Q: The target is a Herbaspirillum response regulator containing a CheY-like receiver domain and an HTH DNA-binding domain, possibly shown only in part: MDIEQYDIILVEDNHAVAAMTRRALGNHQMADNMKWFEDAEGAEEFFFSQGYAHRKELHPFLILLDLNLPLMSGHDFLEMIKSNEATSHIPVVMFSSSEDQQDIDKSYTLGANGYVVKSSDPKVLMDTVADTGTYWLNRNRPARGGLAAQPGAQS

The starting design is a 68-residue minibinder: QYPGWEEMPPKFKRHVRFLMRLHALARAGDRKARRFYEEYRAKMLAHDLTPAERRVLESVLEDLARQD

The two are predicted to dock like this:
């Protein structure tokens, strides 16, 4: 199995939004290692059937997760990621057009690390993506769960 | 083996594989997987499927029901 390291995993069913997300990240040199899934089922299969969940050294700095997906919802996938000890450390930021406070509150209850609103204005959308990527890739200090404990490894 | 499976879209096949995985976990005693299975099964049956997709799904569900 050819499993690569990805900096960002995007789960987003809207192809135009996914393309704009890649473009916004690319403008800031953050798109080279982005993996896109057009539904949560694909991401679930990648993590839990293809072994990615147990390759903590390859885990991303960020999952950008659309809330409104056709069958498996963003909240379902979020729950699966955060309830599994192998993956619970991975930052998940909701990436949703919903401003409904109930959606926001439920996301945080399920363990979301952030919630950003997809603007219908392309410039605002791209700025939001760039700001989010910059924080999680460049400023955030990831939990060590992304790297399995290594006996005698570096200090 | 389900008649018409080879002609199904990759996305539909992925959804059915997820359904079958949930069922296997539920049969093994995973209570969260049982809840997810029942909810996902209902969502798939309510989803806007082509007639061919619906026939395949119904065959899969009959097979899974035989396994309890």
């Amino acid at each position: 199995m050819d499993i690569e390291q990805y900096d960002i995993i995007l789960v987003e069913d809207n192809h135009a939004v996914a393309a704009m997300t890649r473009r916004a990240l690319g403008n800031h040199q953050m798109a080279d290692n982005m993996k896109w899934f057009e539904d949560a089922e694909g991401a679930e299969e990648f993590f839990f059937s293809q072994g990615y969940a147990h390759r903590k050294e390859l885990h991303p700095f960020l999952i950008l997760l659309d809330l409104n997906l056709p069958l498996m919802s963003g909240h379902d996938f979020l729950e699966m990621i955060k309830s599994n000890e192998a993956t619970s450390h991975i930052p998940v930021v909701m990436f949703s057009s919903s401003e409904d406070q109930q959606d926001i509150d439920k996301s945080y209850t399920l363990g979301a690390n952030g919630y950003v609103v997809k603007s219908s204005d392309p410039k605002v959308l791209m700025d939001t993506v760039a700001d989010t990527g910059t924080y999680w890739l460049n400023r955030n200090r990831p939990a060590r769960g992304g790297l399995a404990a290594q006996p005698g490894a570096q200090s | 083996q389900y008649p018409g499976w080879e002609e199904m879209p990759p996305k539909f096949k992925r959804h059915v594989r997820f359904l079958m995985r949930l069922h296997a976990l539920a049969r093994a005693g995973d209570r969260k997987a049982r809840r997810f299975y029942e909810e996902y099964r209902a969502k798939m049956l309510a989803h806007d499927l082509t007639p061919a997709e619906r026939r395949v799904l119904e065959s899969v569900l009959e097979d899974l029901a035989r396994q309890d």

Where do they meet?

A: At an acidic patch, where the target's Asp39, Glu41, Glu44, Glu45, Asp76 and Glu79 surround its nonpolar Leu71, Met72 and Met80. The binder's first helix presents Arg14, His15, Arg17, Phe18 and Arg21, and its second presents Arg35, Phe36, Tyr40 and Lys43. All structures and effects here come from computation, not experiment.

Q: Taking each variant against its parent, the best design so far, what does K43Y do?

A: Predicted affinity decreases sharply. The binder's Lys43 forms a salt bridge with target Asp76, rests against target Leu71 and hydrogen-bonds to its backbone. The variant cannot be placed reliably, perhaps because tyrosine lacks the charge and flexibility for that role.

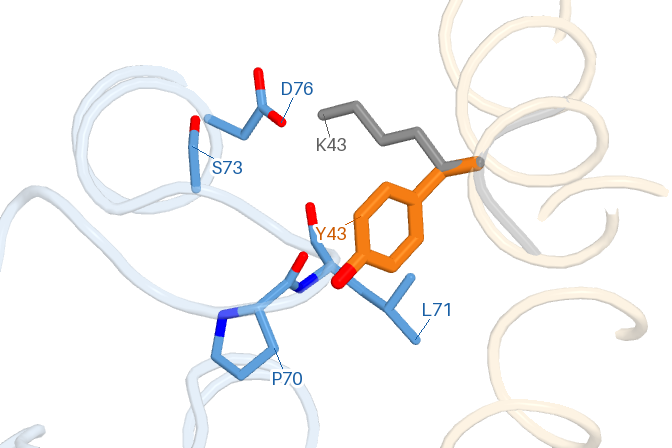
K43Y laid onto the parent's pose near target Leu71 and Asp76, with the old side chain gray, the new one orange and target residues blue. Only one of the repeated predictions is pictured each time, with dashes for its possible hydrogen bonds; a bond that most other predictions lack is treated as absent in the text.

Q: What about R14Q+F36L?

A: It is predicted to bind much worse. On the first helix, Gln14 gives up arginine's salt bridge to target Asp39 and hydrogen-bonds to target Glu45. On the second, Leu36 keeps target Asp76 but no longer reaches Glu79 or Met80. Either loss could be responsible.

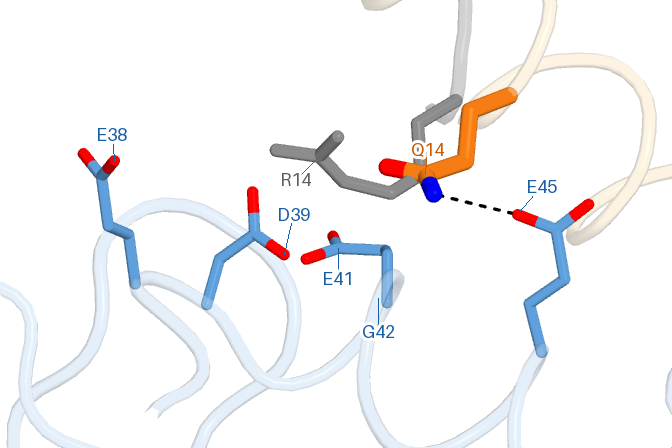
R14Q beside target Asp39, Glu41 and Glu45.

Q: And R21L+H47D?

A: The calculation strongly disfavors it and finds no dependable pose. Leucine cannot reproduce Arg21's salt bridge to target Glu44 or its hydrogen bond to Ser49. In a binder loop, aspartate replaces the histidine lying against target Leu71. Both mutations plausibly suit an acidic surface poorly.

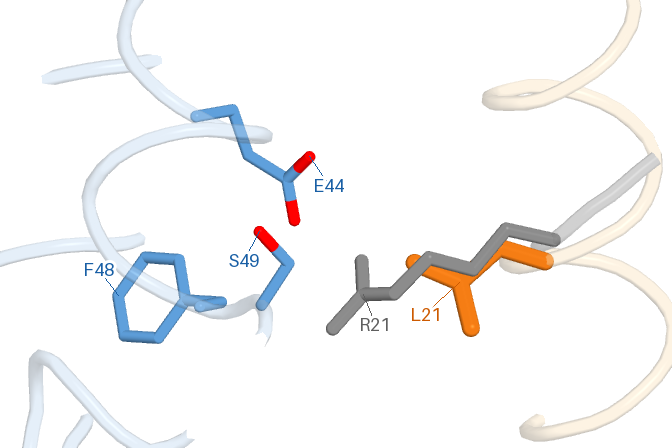
R21L near target Glu44, Phe48 and Ser49.

Q: How does R21S+F36D+K43R fare?

A: It is computed to be very unfavorable. The binder's Ser21 and Asp36 both lose hold of the target, and its Arg35 parts from target Glu79. Arg43 preserves lysine's contacts with target Leu71 and Asp76, so the other mutations are likelier causes.

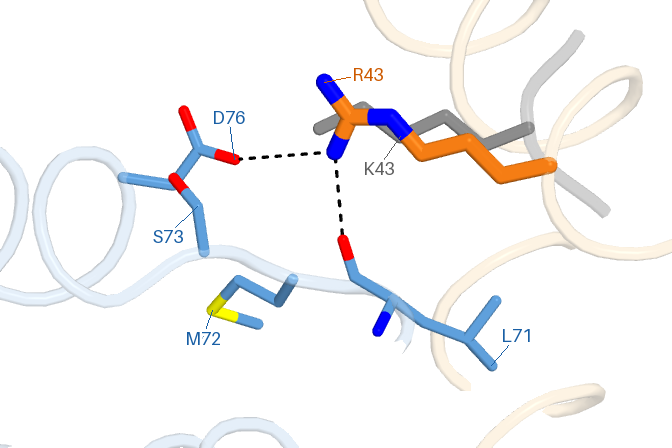
K43R beside target Leu71 and Asp76.

Q: What happens with H15R?

A: Predicted affinity increases, and this variant becomes the parent. On the first helix, Arg15 lies against target Glu41 and Leu71 as histidine did, but drops the hydrogen bond to target Asp39. The contacts don't explain the gain, though extra positive charge may suit the acidic surroundings.

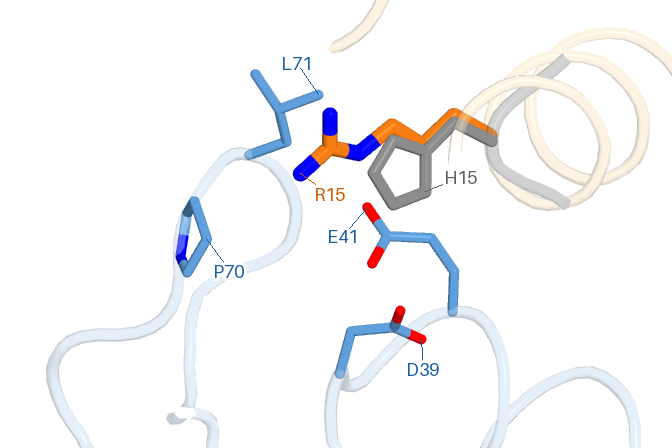
H15R among target Asp39, Glu41 and Leu71.

Q: What does Y40Q+H47Y do?

A: It is predicted to diminish binding greatly. The binder's Tyr40 hydrogen-bonds to target Glu41 while its ring covers Leu71 and Met72. Gln40 retains only Met72 and bonds to target Asp76 instead. Since Tyr47 still meets target Leu71, the missing ring at 40 seems the likelier problem, which new salt bridges from binder Lys11 and Arg15 fail to offset.

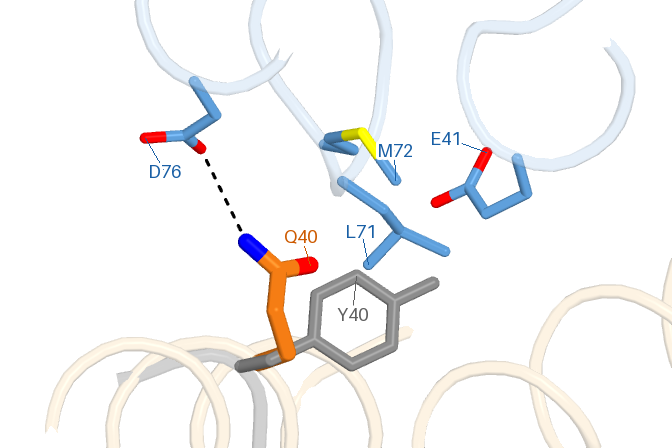
Y40Q with target Glu41, Leu71, Met72 and Asp76.

Q: And F36V?

A: This mutation is computed to be unfavorable. The binder's Phe36 spans target Asp76, Glu79 and Met80, whereas valine makes no lasting contact. The neighboring salt bridge from binder Arg35 to target Glu79 also goes. A large side chain seems necessary to reach across here.

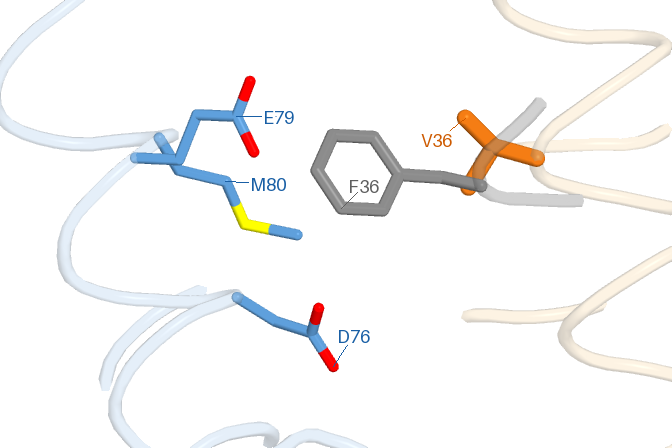
F36V facing target Asp76, Glu79 and Met80.

Q: What about K11V?

A: Predicted affinity is essentially unchanged, and the parent stays. Lys11, on the binder's first helix, only grazes target Glu38 and Asp39, and valine grazes Asp39. A charge so loosely engaged apparently adds little.

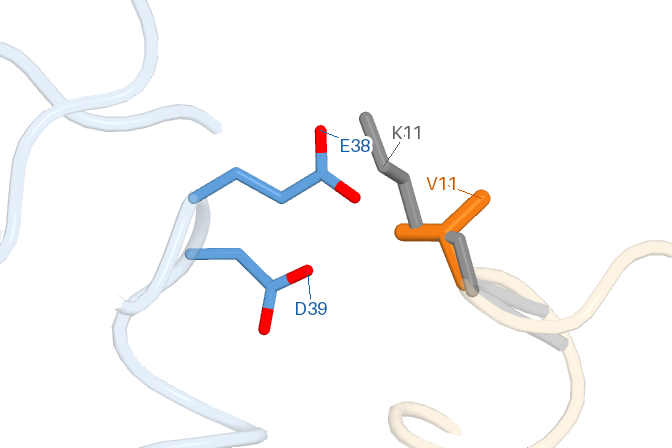
K11V near target Glu38 and Asp39.

Q: How does F18T+K32L compare?

A: It is favored by the calculation, and both mutations carry forward. The binder's Phe18 lay against target Glu41, Glu44, Met72 and Met80. Thr18 gives up the methionines but stays by Glu41 and hydrogen-bonds to Glu44, while binder Arg17 settles against target Glu45. Position 32, on the second helix, only skims target Glu79 and Ser83 either way. A small hydroxyl may suit the glutamates better than a ring, but neither mutation is tested alone.

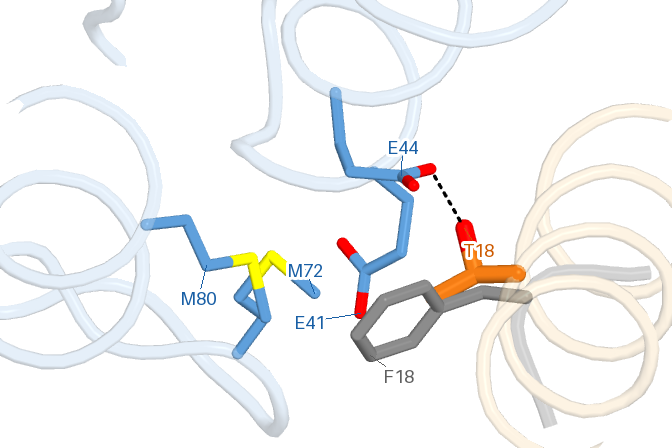
F18T among target Glu41, Glu44, Met72 and Met80.

Q: What does R15F+R21Q+R35E do?

A: Predicted affinity falls steeply, and the pose becomes uncertain. In the parent, Arg15 rests against target Glu41 and Leu71, Arg21 pairs with target Glu44 and Glu45, and Arg35 with target Glu79. Removing these positive charges and adding a negative one probably undermines attraction to the site.

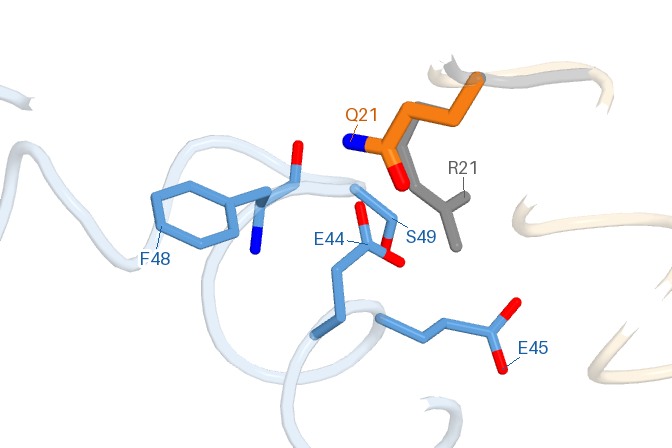
R21Q laid onto the parent's pose near target Glu44, Glu45 and Ser49.

Q: And R14L+R21I+L32F?

A: It is predicted to bind far worse, despite new packing. Leu14 touches target Glu41, Gly42 and Glu45, Ile21 reaches target Phe48, and Phe32 meets target Ser83. However, Arg14's salt bridges to target Glu38 and Asp39 vanish, as do Arg21's to Glu44 and Glu45 and Thr18's hydrogen bond. Nonpolar contact appears a poor substitute for charge pairing here.

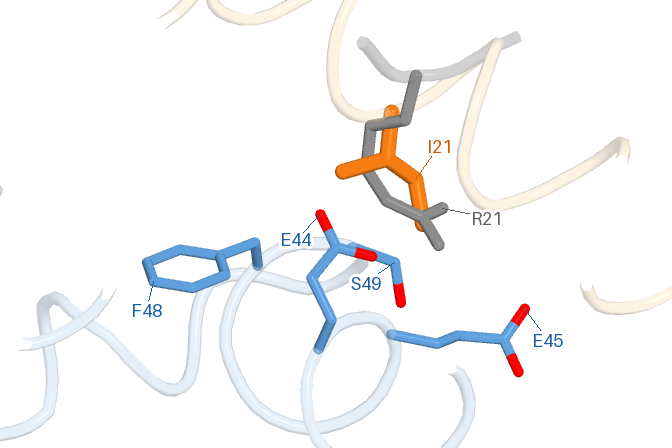
R21I beside target Glu44, Glu45, Phe48 and Ser49.

Q: What about R15A+R21L+Y40Q?

A: The calculation disfavors it heavily and yields no trustworthy arrangement. It removes the binder's Arg15 and Tyr40, both lying against target Glu41 and Leu71, along with Arg21's charge. Their separate costs cannot be told apart.

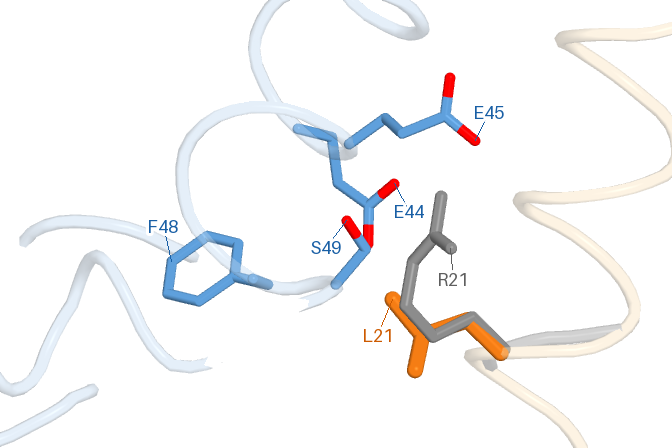
R21L laid onto the parent's pose by target Glu44, Glu45 and Phe48.

Q: How does R15A+L22P fare?

A: It is computed to be highly unfavorable. Ala15 hardly reaches target Glu41 and Leu71, and Pro22 loses leucine's contact with target Met80. Proline also lacks a backbone hydrogen-bond donor, so it may distort the binder's first helix.

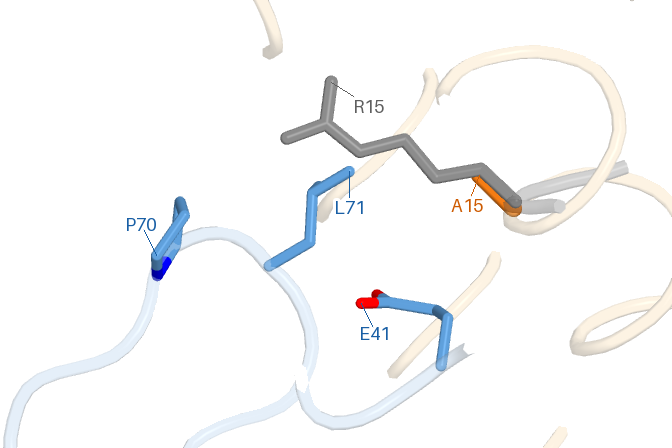
R15A near target Glu41 and Leu71.

Q: What happens with R17Q+T18D?

A: Predicted affinity drops markedly, with no reliable pose. Glutamine cannot form Arg17's salt bridge to target Glu45. Aspartate puts a negative charge where threonine sat between target Glu41 and Glu44, probably inviting repulsion.

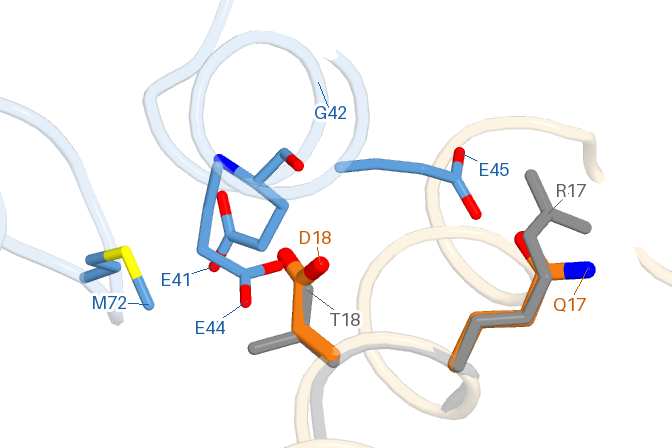
T18D and R17Q laid onto the parent's pose near target Glu41, Glu44 and Glu45.

Q: And P3A+L25A+M44F?

A: This combination is predicted to boost binding and becomes the parent. On the second helix, Phe44 presses against target Leu71, which methionine only brushed. On the first, Ala25 meets target Tyr52, as binder Arg21 and Leu22 now do, suggesting that trimming leucine allows a closer approach. Loop position 3 stays clear of the target. The gain cannot be assigned to any one mutation.

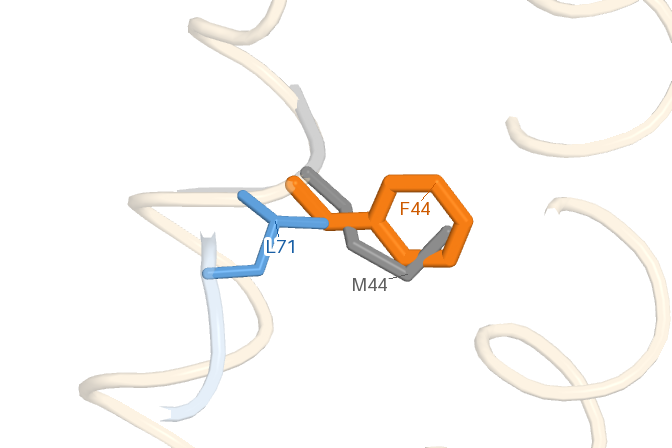
M44F beside target Leu71.

Q: What does R14F+R35Y do?

A: It is strongly disfavored by the calculation, which cannot settle on a pose. Uncharged rings replace Arg14, paired with target Glu38 and Asp39, and Arg35, paired with target Glu79. Losing salt bridges from both helices is a plausible cause.

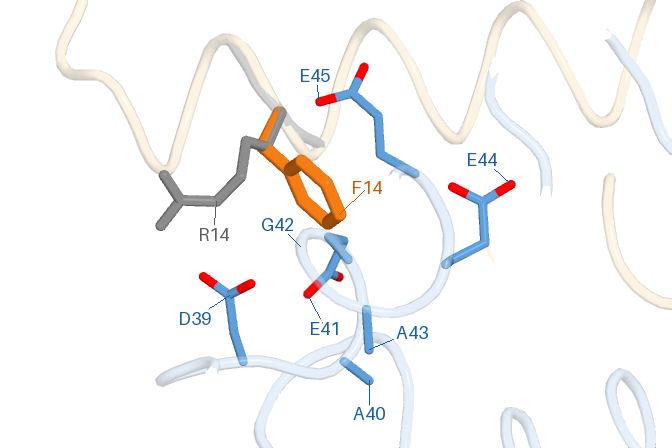
R14F laid onto the parent's pose near target Asp39, Glu41 and Glu45.

Q: What about M8Q+H47S?

A: It is predicted to bind about as well as the parent, which is kept. Loop position 8 remains off the interface. Ser47 has only a glancing contact with target Leu71, and binder Arg21 leaves target Tyr52, so neither of the parent's contacts there appears essential.

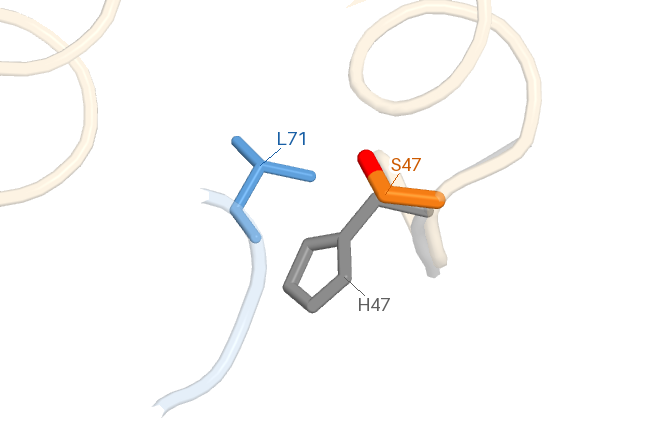
H47S near target Leu71.

Q: And R21Q+A25L+H47A?

A: It is predicted to diminish binding substantially. Gln21 hydrogen-bonds to target Glu44 and Ser49 but forfeits the salt bridges. With leucine back at 25, that position and binder Leu22 lose target Tyr52, while binder Thr18 loses target Glu44. Ala47 loosens from target Leu71 much as serine did, so the first-helix mutations seem likelier causes.

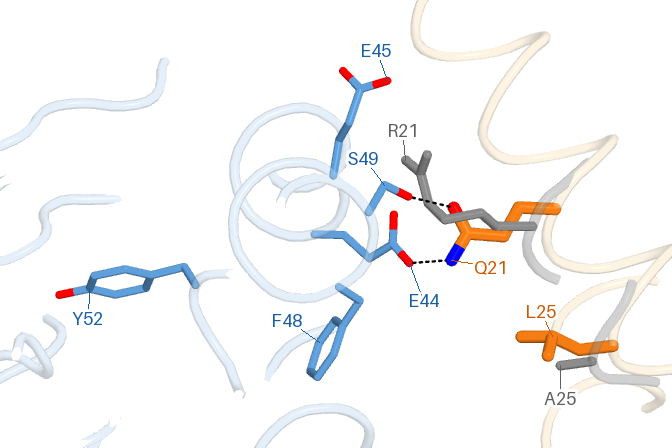
R21Q and A25L near target Glu44, Glu45, Ser49 and Tyr52.

Q: How does R21K+L22W+Y40R compare?

A: It is predicted to bind much worse, and its placement is doubtful. Lys21 keeps the charge facing target Glu44 and Glu45, but with shorter reach. Trp22 may crowd leucine's spot by target Tyr52 and Met80, and Arg40 removes the ring covering target Leu71 and Met72. Added positive charge is apparently not enough.

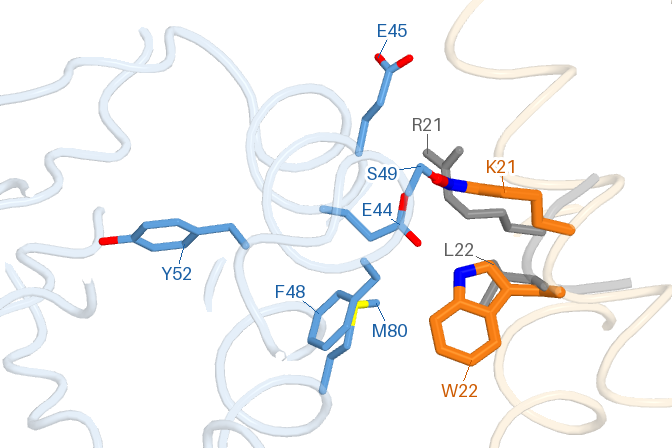
R21K and L22W near target Glu44, Glu45, Tyr52 and Met80.

Q: Which design is best overall?

A: The one carrying P3A+H15R+F18T+L25A+K32L+M44F, which has a confidently modelled interface and is predicted to bind far better than the start: QYAGWEEMPPKFKRRVRTLMRLHAAARAGDRLARRFYEEYRAKFLAHDLTPAERRVLESVLEDLARQD

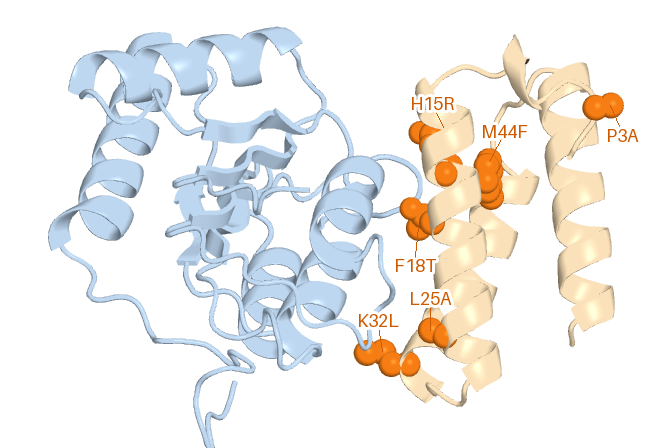
The final complex, with the target pale blue, the binder pale orange and side chains that differ from the start as orange spheres.

Q: What does this target want from a binder?

A: The predictions favor positive side chains along its acidic rim: binder Arg14 at target Glu38 and Asp39, Arg15 by Glu41, Arg17 at Glu45, Arg21 at Glu44 and Glu45, Arg35 at Glu79, and Lys43 at Asp76. For the target's nonpolar Leu71, Met72 and Met80, they favor the binder's rings at Phe36, Tyr40 and probably Phe44, together with Leu22. Small residues appear to suit binder positions 18 and 25, with threonine bonding to target Glu44 and alanine making room for target Tyr52. Binder positions 8, 11 and 47 look tolerant of some change.

The calculations argue against trading salt bridges for nonpolar packing, adding acids at the interface, shrinking the rings at 36 and 40, or putting proline in the first helix. Only Arg15, Phe36 and Lys43 are supported by single mutations, so the remaining preferences are less certain.